Editing a minibinder against aminomethyltransferase

Target, aminomethyltransferase: MPILYEGVNAEHEIVRTGVGVFDVSHMGEFLLSGPNALALIQKVTSNDAATLTVGRAQYSCLPNAEGGIVDDLLVYKMKEDEYLLVVNASNIEKDWNWISSHNDLGVVMQNLSDDYSLLAIQGPKAVEAMQSLSSLDLAQIAYYHFEVGDFAGINEVIISATGYTGSGGFEIYCKMPM

Starting minibinder: QTLLDVKRKIVFAIFDLLIKLLKLGGDGTVEQARDVLNNYLRQVKRHGLDPNHPGIRARVKVGEDFIAELKRRAQ

Computed backbone of the complex, before any changes:
């Protein structure tokens, strides 16, 4: 099941026929780094993260020992040994503690949830509305892929072709300005 | 009408998010806040947004007030 945008539940018609813009900055972001990062992700998630290449994302789940689900999440492969996990806002502490409790592999873990802002721009006209704000060719970003580039005068923005609406669109991750 | 409205909403959202990040960090500087406001004004002009729109004017005031607050803390 895709990650749902908590607090993003109005304007279904505009998302269906145009473009909706939603602040979803309350989501969690965890950066896992090091030569064993993939091994940890494979240990704690249900999908096969080894199929990821740099610039791709996948939907996955954190199963528990009782046959249930701790959470669902997105897994982004940022670099060869670096993954960004995007988790539901209500579960940030729970997911962090769960993943941390399984890390006997020396993986460097950083909770970047307070360092990122996240904007969802969803709907069939998203590329049309956004293209002038970026030098990246947004139409070339395939479903469940991402690029890093400029957006609205901000550098090093993650622009991901992800979202729950089925109408197309993007999720935009911005860090604290430096 | 609709494309310009969406661009305005995006420019607003980016400004609001960056200001929030600077306030959350507690270590935001005058220079960072000024850069955020200046980028915002540049996007308003570059994309033909109406500088007299109430939401644009309100955000200019938010940026200016935040810069003033940071200057007071630095003294």
């Amino acid at each position: 099941m895709p990650i749902l945008y908590e607090g993003v539940n109005a304007e279904h018609e505009i998302v269906r026929t145009g473009v909706g813009v939603f602040d979803v900055s309350h989501m969690g972001e965890f950066l896992l780094s090091g030569p064993n990062a993939l091994a940890l992700i494979q240990k704690v998630t249900s999908n096969d993260a080894a199929t990821l290449t740099v610039g791709r994302a996948q939907y996955s789940c954190l199963p528990n020992a009782e046959g249930g689900i701790v959470d669902d999440l997105l897994v982004y492969k940022m670099k060869e040994d670096e993954y960004l996990l995007v988790v539901n806002a209500s579960n940030i502490e729970k997911d962090w503690n769960w993943i941390s409790s399984h890390n006997d592999l020396g993986v460097v873990m950083q909770n970047l949830s307070d360092d990122y802002s996240l904007l969802a721009i969803q709907g069939p006209k998203a590329v049309e509305a956004m293209q002038s704000l970026s030098s990246l060719d947004l139409a070339q970003i395939a479903y469940y892929h991402f690029e890093v580039g400029d957006f609205a005068g901000i550098n090093e923005v993650i622009i991901s072709a992800t979202g729950y609406t089925g109408s197309g669109g993007f999720e935009i991750y911005c860090k604290m300005p430096m | 009408q609709t494309l310009l409205d969406v661009k305005r909403k995006i420019v607003f959202a980016i400004f609001d998010l960056l200001i929030k990040l600077l306030k959350l960090g507690g270590d935001g500087t005058v220079e960072q806040a000024r850069d955020v406001l200046n980028n915002y004004l540049r996007q308003v002009k570059r994309h033909g947004l109406d500088p007299n729109h109430p939401g644009i004017r309100a955000r200019v005031k938010v940026g200016e007030d935040f810069i003033a607050e940071l200057k007071r803390r630095a003294q």

All structures and changes in binding described here are computed predictions, and none has been checked by experiment.

The first candidate is I10L/L24F. In the binder's first helix, Ile10 sits among target Val21, Ile121, Leu133 and Phe151, while Leu24 rests against target Asp114. The candidate ranks far worse than the start. It yields no reliable bound structure, so its contacts are unknown. Leucine may fit the hydrophobic pocket poorly, or phenylalanine may be too bulky for its site.

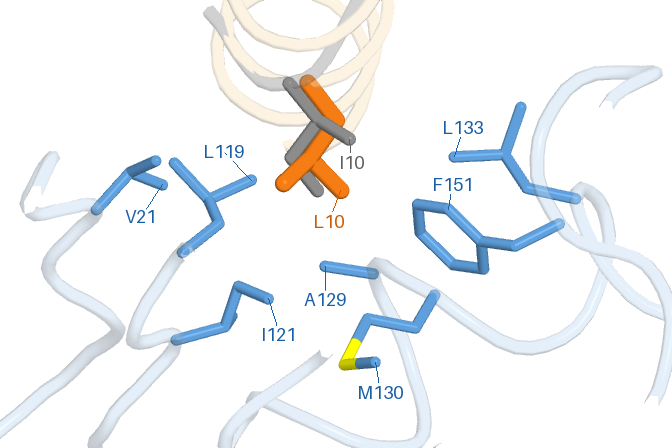
I10L beside target Val21, Ile121, Leu133 and Phe151, with the old side chain gray, the new one orange and target residues blue. Each close-up shows one of several predicted models, with close polar atoms joined by dashes; the text goes by what most predictions agree on, which may be fewer bonds.

I10L/K20R pairs the same pocket edit with a change to binder Lys20, which forms a salt bridge with target Asp23. The calculation strongly disfavors this pair, and again the binder cannot be placed with confidence. Suspicion falls on the shared I10L, although it is not tested alone. Isoleucine branches closer to the backbone than leucine does, and the pocket may depend on that shape.

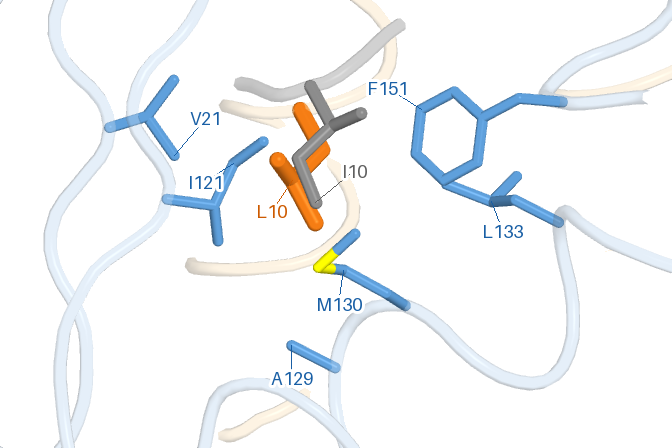
I10L among target Val21, Ile121, Ala129, Met130, Leu133 and Phe151.

K20N changes only the lysine that pairs with target Asp23. The edit is predicted to be harmful. Asn20 finds no stable partner, and binder Leu24 loses target Asp114, though binder Ile10 and Ile14 pick up target Ala129 and Leu119, respectively. A short, neutral side chain probably lacks both the reach and the charge that the aspartate calls for.

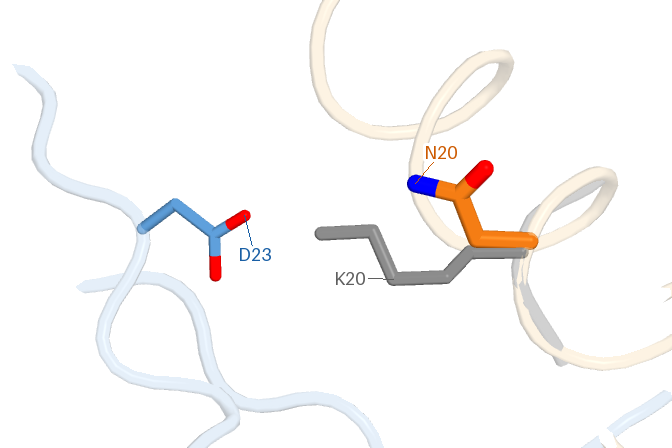
K20N next to target Asp23.

In L21W/V36Y, the binder's original Leu21 lies against target Tyr116, Ser117 and Met176, while Val36, in the second helix, has no consistent contact. This candidate underperforms the starting design in silico. Trp21 keeps target Met176 and reaches Pro177 but leaves Tyr116 and Ser117, and Tyr36 only grazes that methionine. Elsewhere, binder Gln1 meets target Ile14 and binder Ile14 meets target Leu119, while binder Leu24 loses target Asp114. The large rings seem to rearrange this end of the interface without improving its fit, and either could be responsible.

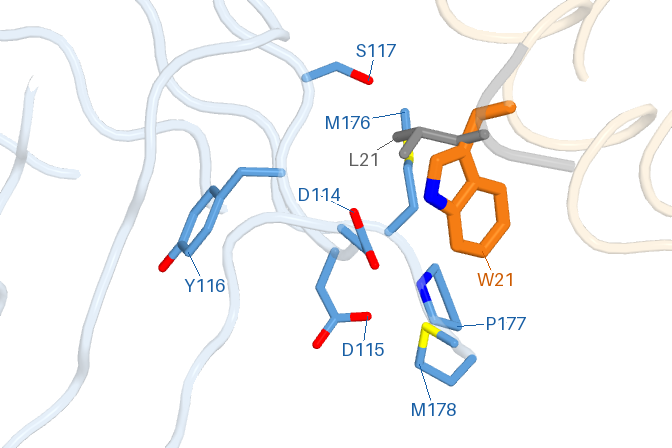
L21W near target Tyr116, Ser117, Met176 and Pro177.

A13Q replaces a small first-helix residue that touches target Leu119. It ranks better than the start and is carried forward. Gln13 still touches that leucine, and binder Lys9, a turn away, gains a salt bridge with target Glu13 and a contact with target Val21. The longer side chain may fill the space over the target's strands more fully, or the benefit may come indirectly through Lys9.

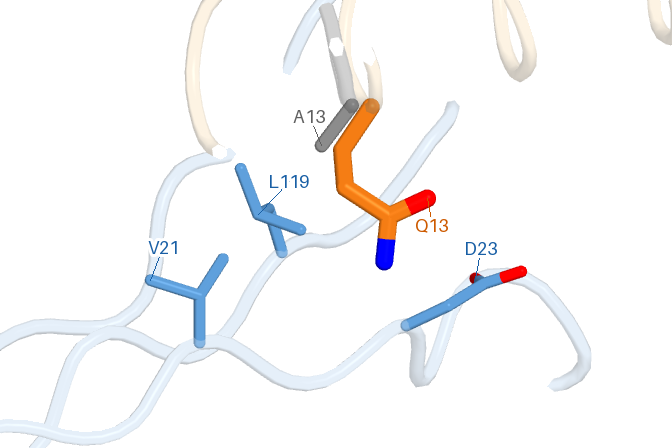
A13Q with target Val21, Asp23 and Leu119.

K9L/K20R replaces two binder lysines: Lys9, now engaged with target Glu13 and Val21, and Lys20, paired with target Asp23. The candidate outperforms the best design so far in silico, and both edits stay. Leu9 gives up the salt bridge but remains against target Val21. Arg20 keeps the bridge to target Asp23, while binder Leu17 loses its contact with that aspartate. Leucine may be a better neighbor for the nonpolar valine, and arginine's flat guanidinium group suits a carboxylate, but the credit cannot be divided. The result does add to the suspicion that I10L causes the drop in I10L/K20R.

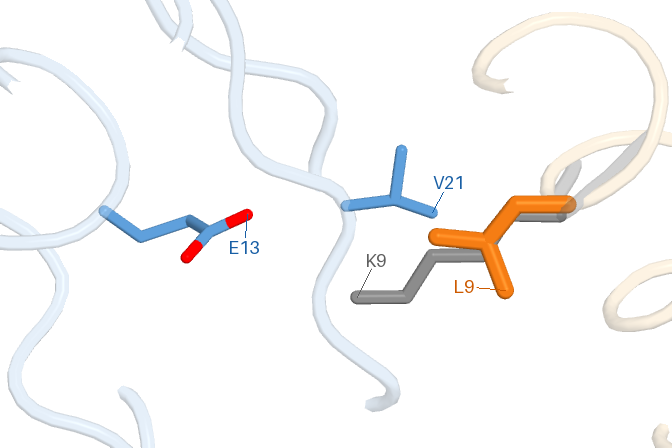
K9L beside target Glu13 and Val21.

Next comes L21R/N39H. Binder Leu21 now touches target Asp115, Tyr116, Ser117 and Met176. Asn39, in the binder's second helix, hydrogen-bonds to the backbone of target Ala152 and lies against Gly153. Together the edits are predicted to be very harmful. Arg21 bonds to the target backbone at Asp114 and Tyr116, and His39 moves its hydrogen bond to the backbone of target Gly153. Binder Ile14 loses target Ala152, and binder Leu18 loses target Ile154. One possible reading is that the bulkier histidine disturbs packing around this target loop, though the pair does not isolate it.

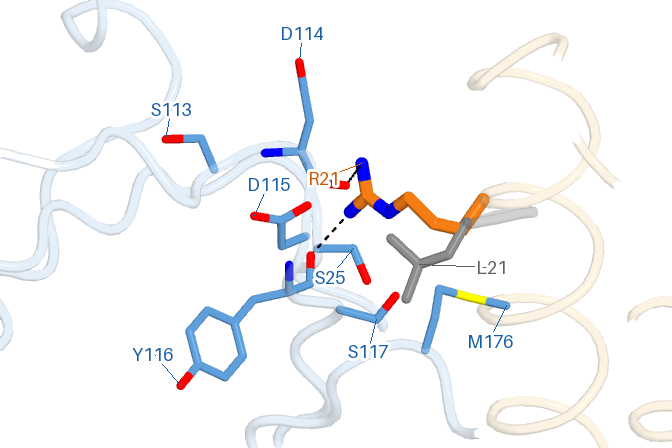
L21R among target Asp114, Asp115, Tyr116, Ser117 and Met176.

Q13A/Q43W returns binder Gln13, which touches target Leu119, to alanine, and replaces second-helix Gln43, which touches target Ala152. It ranks far worse than the best design so far, and no dependable complex emerges. Undoing the helpful A13Q probably costs something, and tryptophan may also be too large to sit beside the target loop.

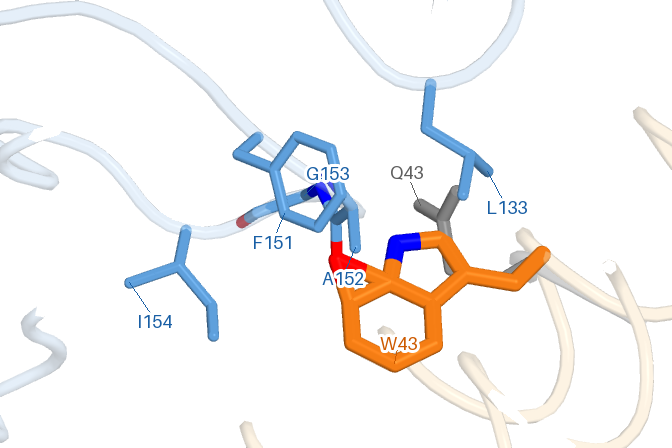
Q43W near target Leu133, Phe151, Ala152 and Gly153.

E31D shortens Glu31, a second-helix binder residue that leans on target Met178. The calculation disfavors the edit. Asp31 has no lasting contact with the target. Since the charge is unchanged, lost reach is a likely cause, and aspartate's weaker tendency to form helices may add to it.

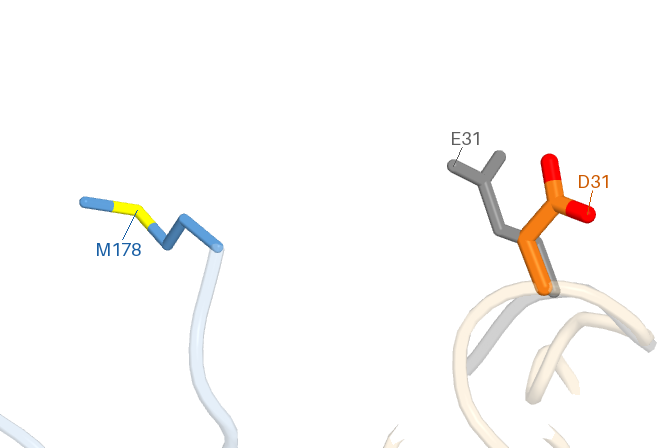
E31D beside target Met178.

L21R/L24E changes binder Leu21, still against target Asp115, Tyr116, Ser117 and Met176, and binder Leu24, which by now has no stable contact. The pair is favored by the calculation and becomes the best design so far. Arg21 hydrogen-bonds to the backbone of target Ser113, Asp114 and Tyr116 and rests against Asp114, while Glu24 stays free of the target. Binder Leu17 regains target Asp23, and binder Ile14 loses target Ala152.

Arginine plausibly suits this loop because it can donate hydrogen bonds to several backbone carbonyls at once. Glutamate may help by replacing an exposed hydrophobic side chain or by pairing with the arginines a turn away on its own helix. Because L21R appears in both this candidate and L21R/N39H, the partner edits evidently matter: N39H may be harmful, L24E helpful, or both.

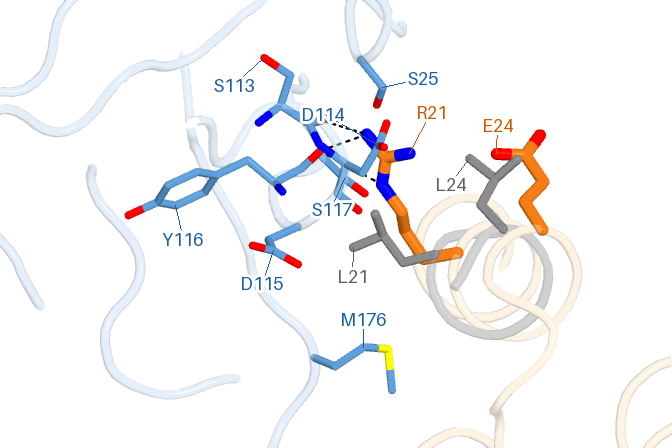
L21R/L24E with target Ser113, Asp114, Tyr116 and Met176.

In K7R/L9Q, the binder's Lys7 starts out hydrogen-bonded to target Ser132 and touching Leu133, and its Leu9 lies on target Val21. The candidate underperforms in silico. Arg7 keeps the bond to target Ser132 and adds bonds to the target backbone at Glu128 and Ala129, while Gln9 stays on target Val21. Binder Gln1 gains contacts with target Ile14 and the backbone of Val19, but binder Ile14 loses target Phe151. The added hydrogen bonds, which must compete with water, may not repay that lost packing and the placement of a polar group beside the valine.

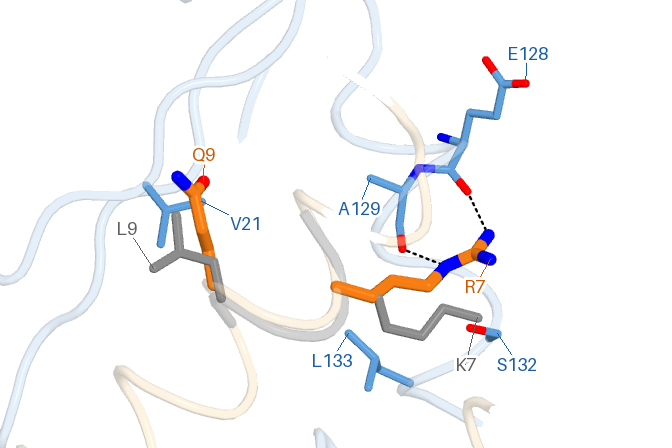
K7R/L9Q with target Val21, Glu128, Ala129 and Ser132.

L9Q/Q43W alters binder Leu9, on target Val21, and binder Gln43, on target Ala152. It ranks far below the best design so far, with no trustworthy placement on the target. Both candidates containing Q43W end this way, whereas K7R/L9Q still gives a modelled complex. That suggests the tryptophan is the larger problem, although L9Q may contribute.

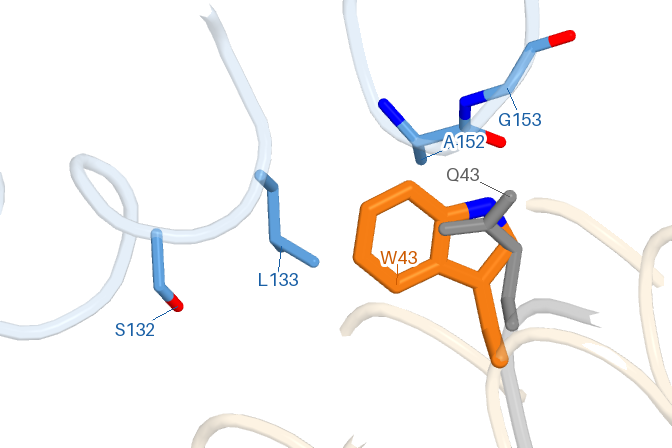
Q43W near target Ser132, Leu133, Ala152 and Gly153.

Q32E/H47K edits the binder's second helix, where Gln32 only brushes target Met176 and His47 sits against target Ser132 and Leu133. The combination is predicted to be strongly harmful. Glu32 makes no consistent contact, while Lys47 stays on target Leu133 and bonds to the backbone of Ser132. These modest contact changes do not explain so large a drop.

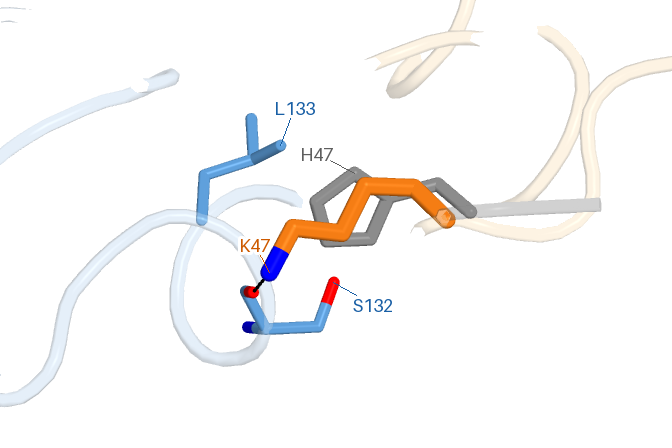
H47K beside target Ser132 and Leu133.

R20S/L22F replaces binder Arg20, the partner of target Asp23, and binder Leu22, which touches target Met176. This candidate ranks worse. Ser20 no longer engages the target, and Phe22 touches the same methionine as the leucine it replaces. Loss of the salt bridge is the likelier cause, in keeping with K20N, but an effect of the phenylalanine cannot be excluded.

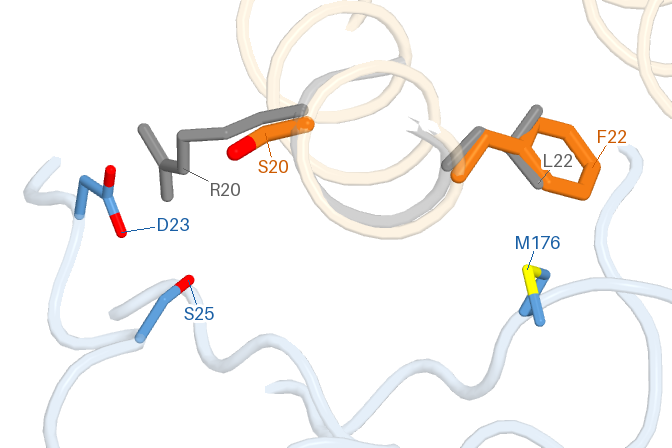
R20S/L22F with target Asp23, Ser25 and Met176.

V6L/R21S changes binder Val6, against target Val19, and binder Arg21, bonded to the target backbone at Ser113, Asp114 and Tyr116. It underperforms by a wide margin in silico. Leu6 keeps target Val19 and adds Ala129, but Ser21 makes only glancing contact with target Ser117 and Met176, and the binder shifts on the target. Serine is probably too short to offer either arginine's hydrogen bonds or the original leucine's packing, though the larger Leu6 could also contribute to the shift.

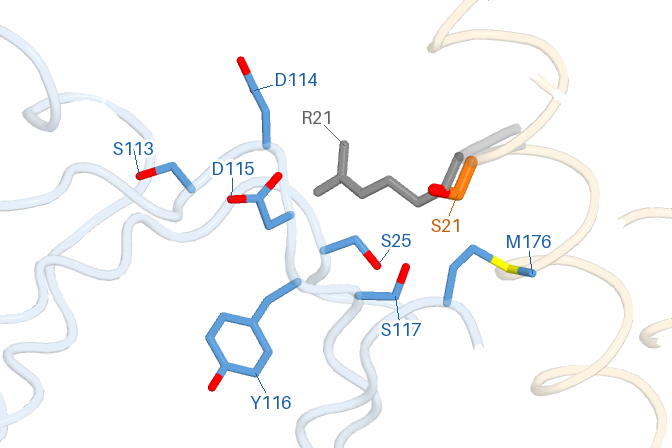
R21S near target Ser113, Asp114, Tyr116, Ser117 and Met176.

The best design overall carries K9L/A13Q/K20R/L21R/L24E. It ranks far better than the start, and its interface is predicted with confidence.

Final minibinder: QTLLDVKRLIVFQIFDLLIRRLKEGGDGTVEQARDVLNNYLRQVKRHGLDPNHPGIRARVKVGEDFIAELKRRAQ

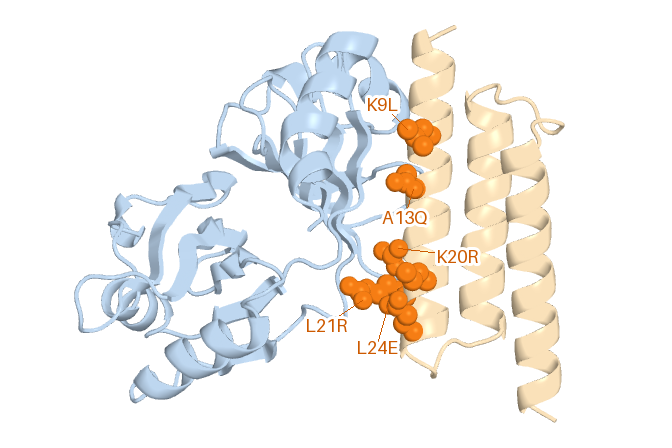
The whole final complex, with the target pale blue, the binder pale orange and the side chains that differ from the start as orange spheres.

Against this target, the predictions favor a first helix with a hydrophobic face: binder Ile10 in the pocket of target Val21, Ile121, Leu133 and Phe151, binder Ile14 and Leu17 over target Leu119, and binder Leu18 against target Ile154 and Met176. Alongside that face, glutamine is favored over alanine at position 13, and the best design has leucine at position 9 on target Val21. Farther along, the predictions favor a long, positive side chain at position 20 for target Asp23, and arginine at 21 for the backbone of the target's Ser113 to Tyr116 loop, accompanied by glutamate at 24. In the second helix, they favor keeping Glu31, along with Asn39 and Gln43 by target Ala152 and His47 by target Ser132 and Leu133.

The calculation disfavors short, neutral side chains at binder position 20 and aspartate at 31. On evidence from paired edits only, it also argues against leucine at 10, tryptophan at 43, tryptophan or serine at 21, glutamine at 9, histidine at 39 and the Q32E/H47K combination. Extra bulk or extra hydrogen bonds do not reliably improve predicted binding, particularly when existing packing is lost along the way.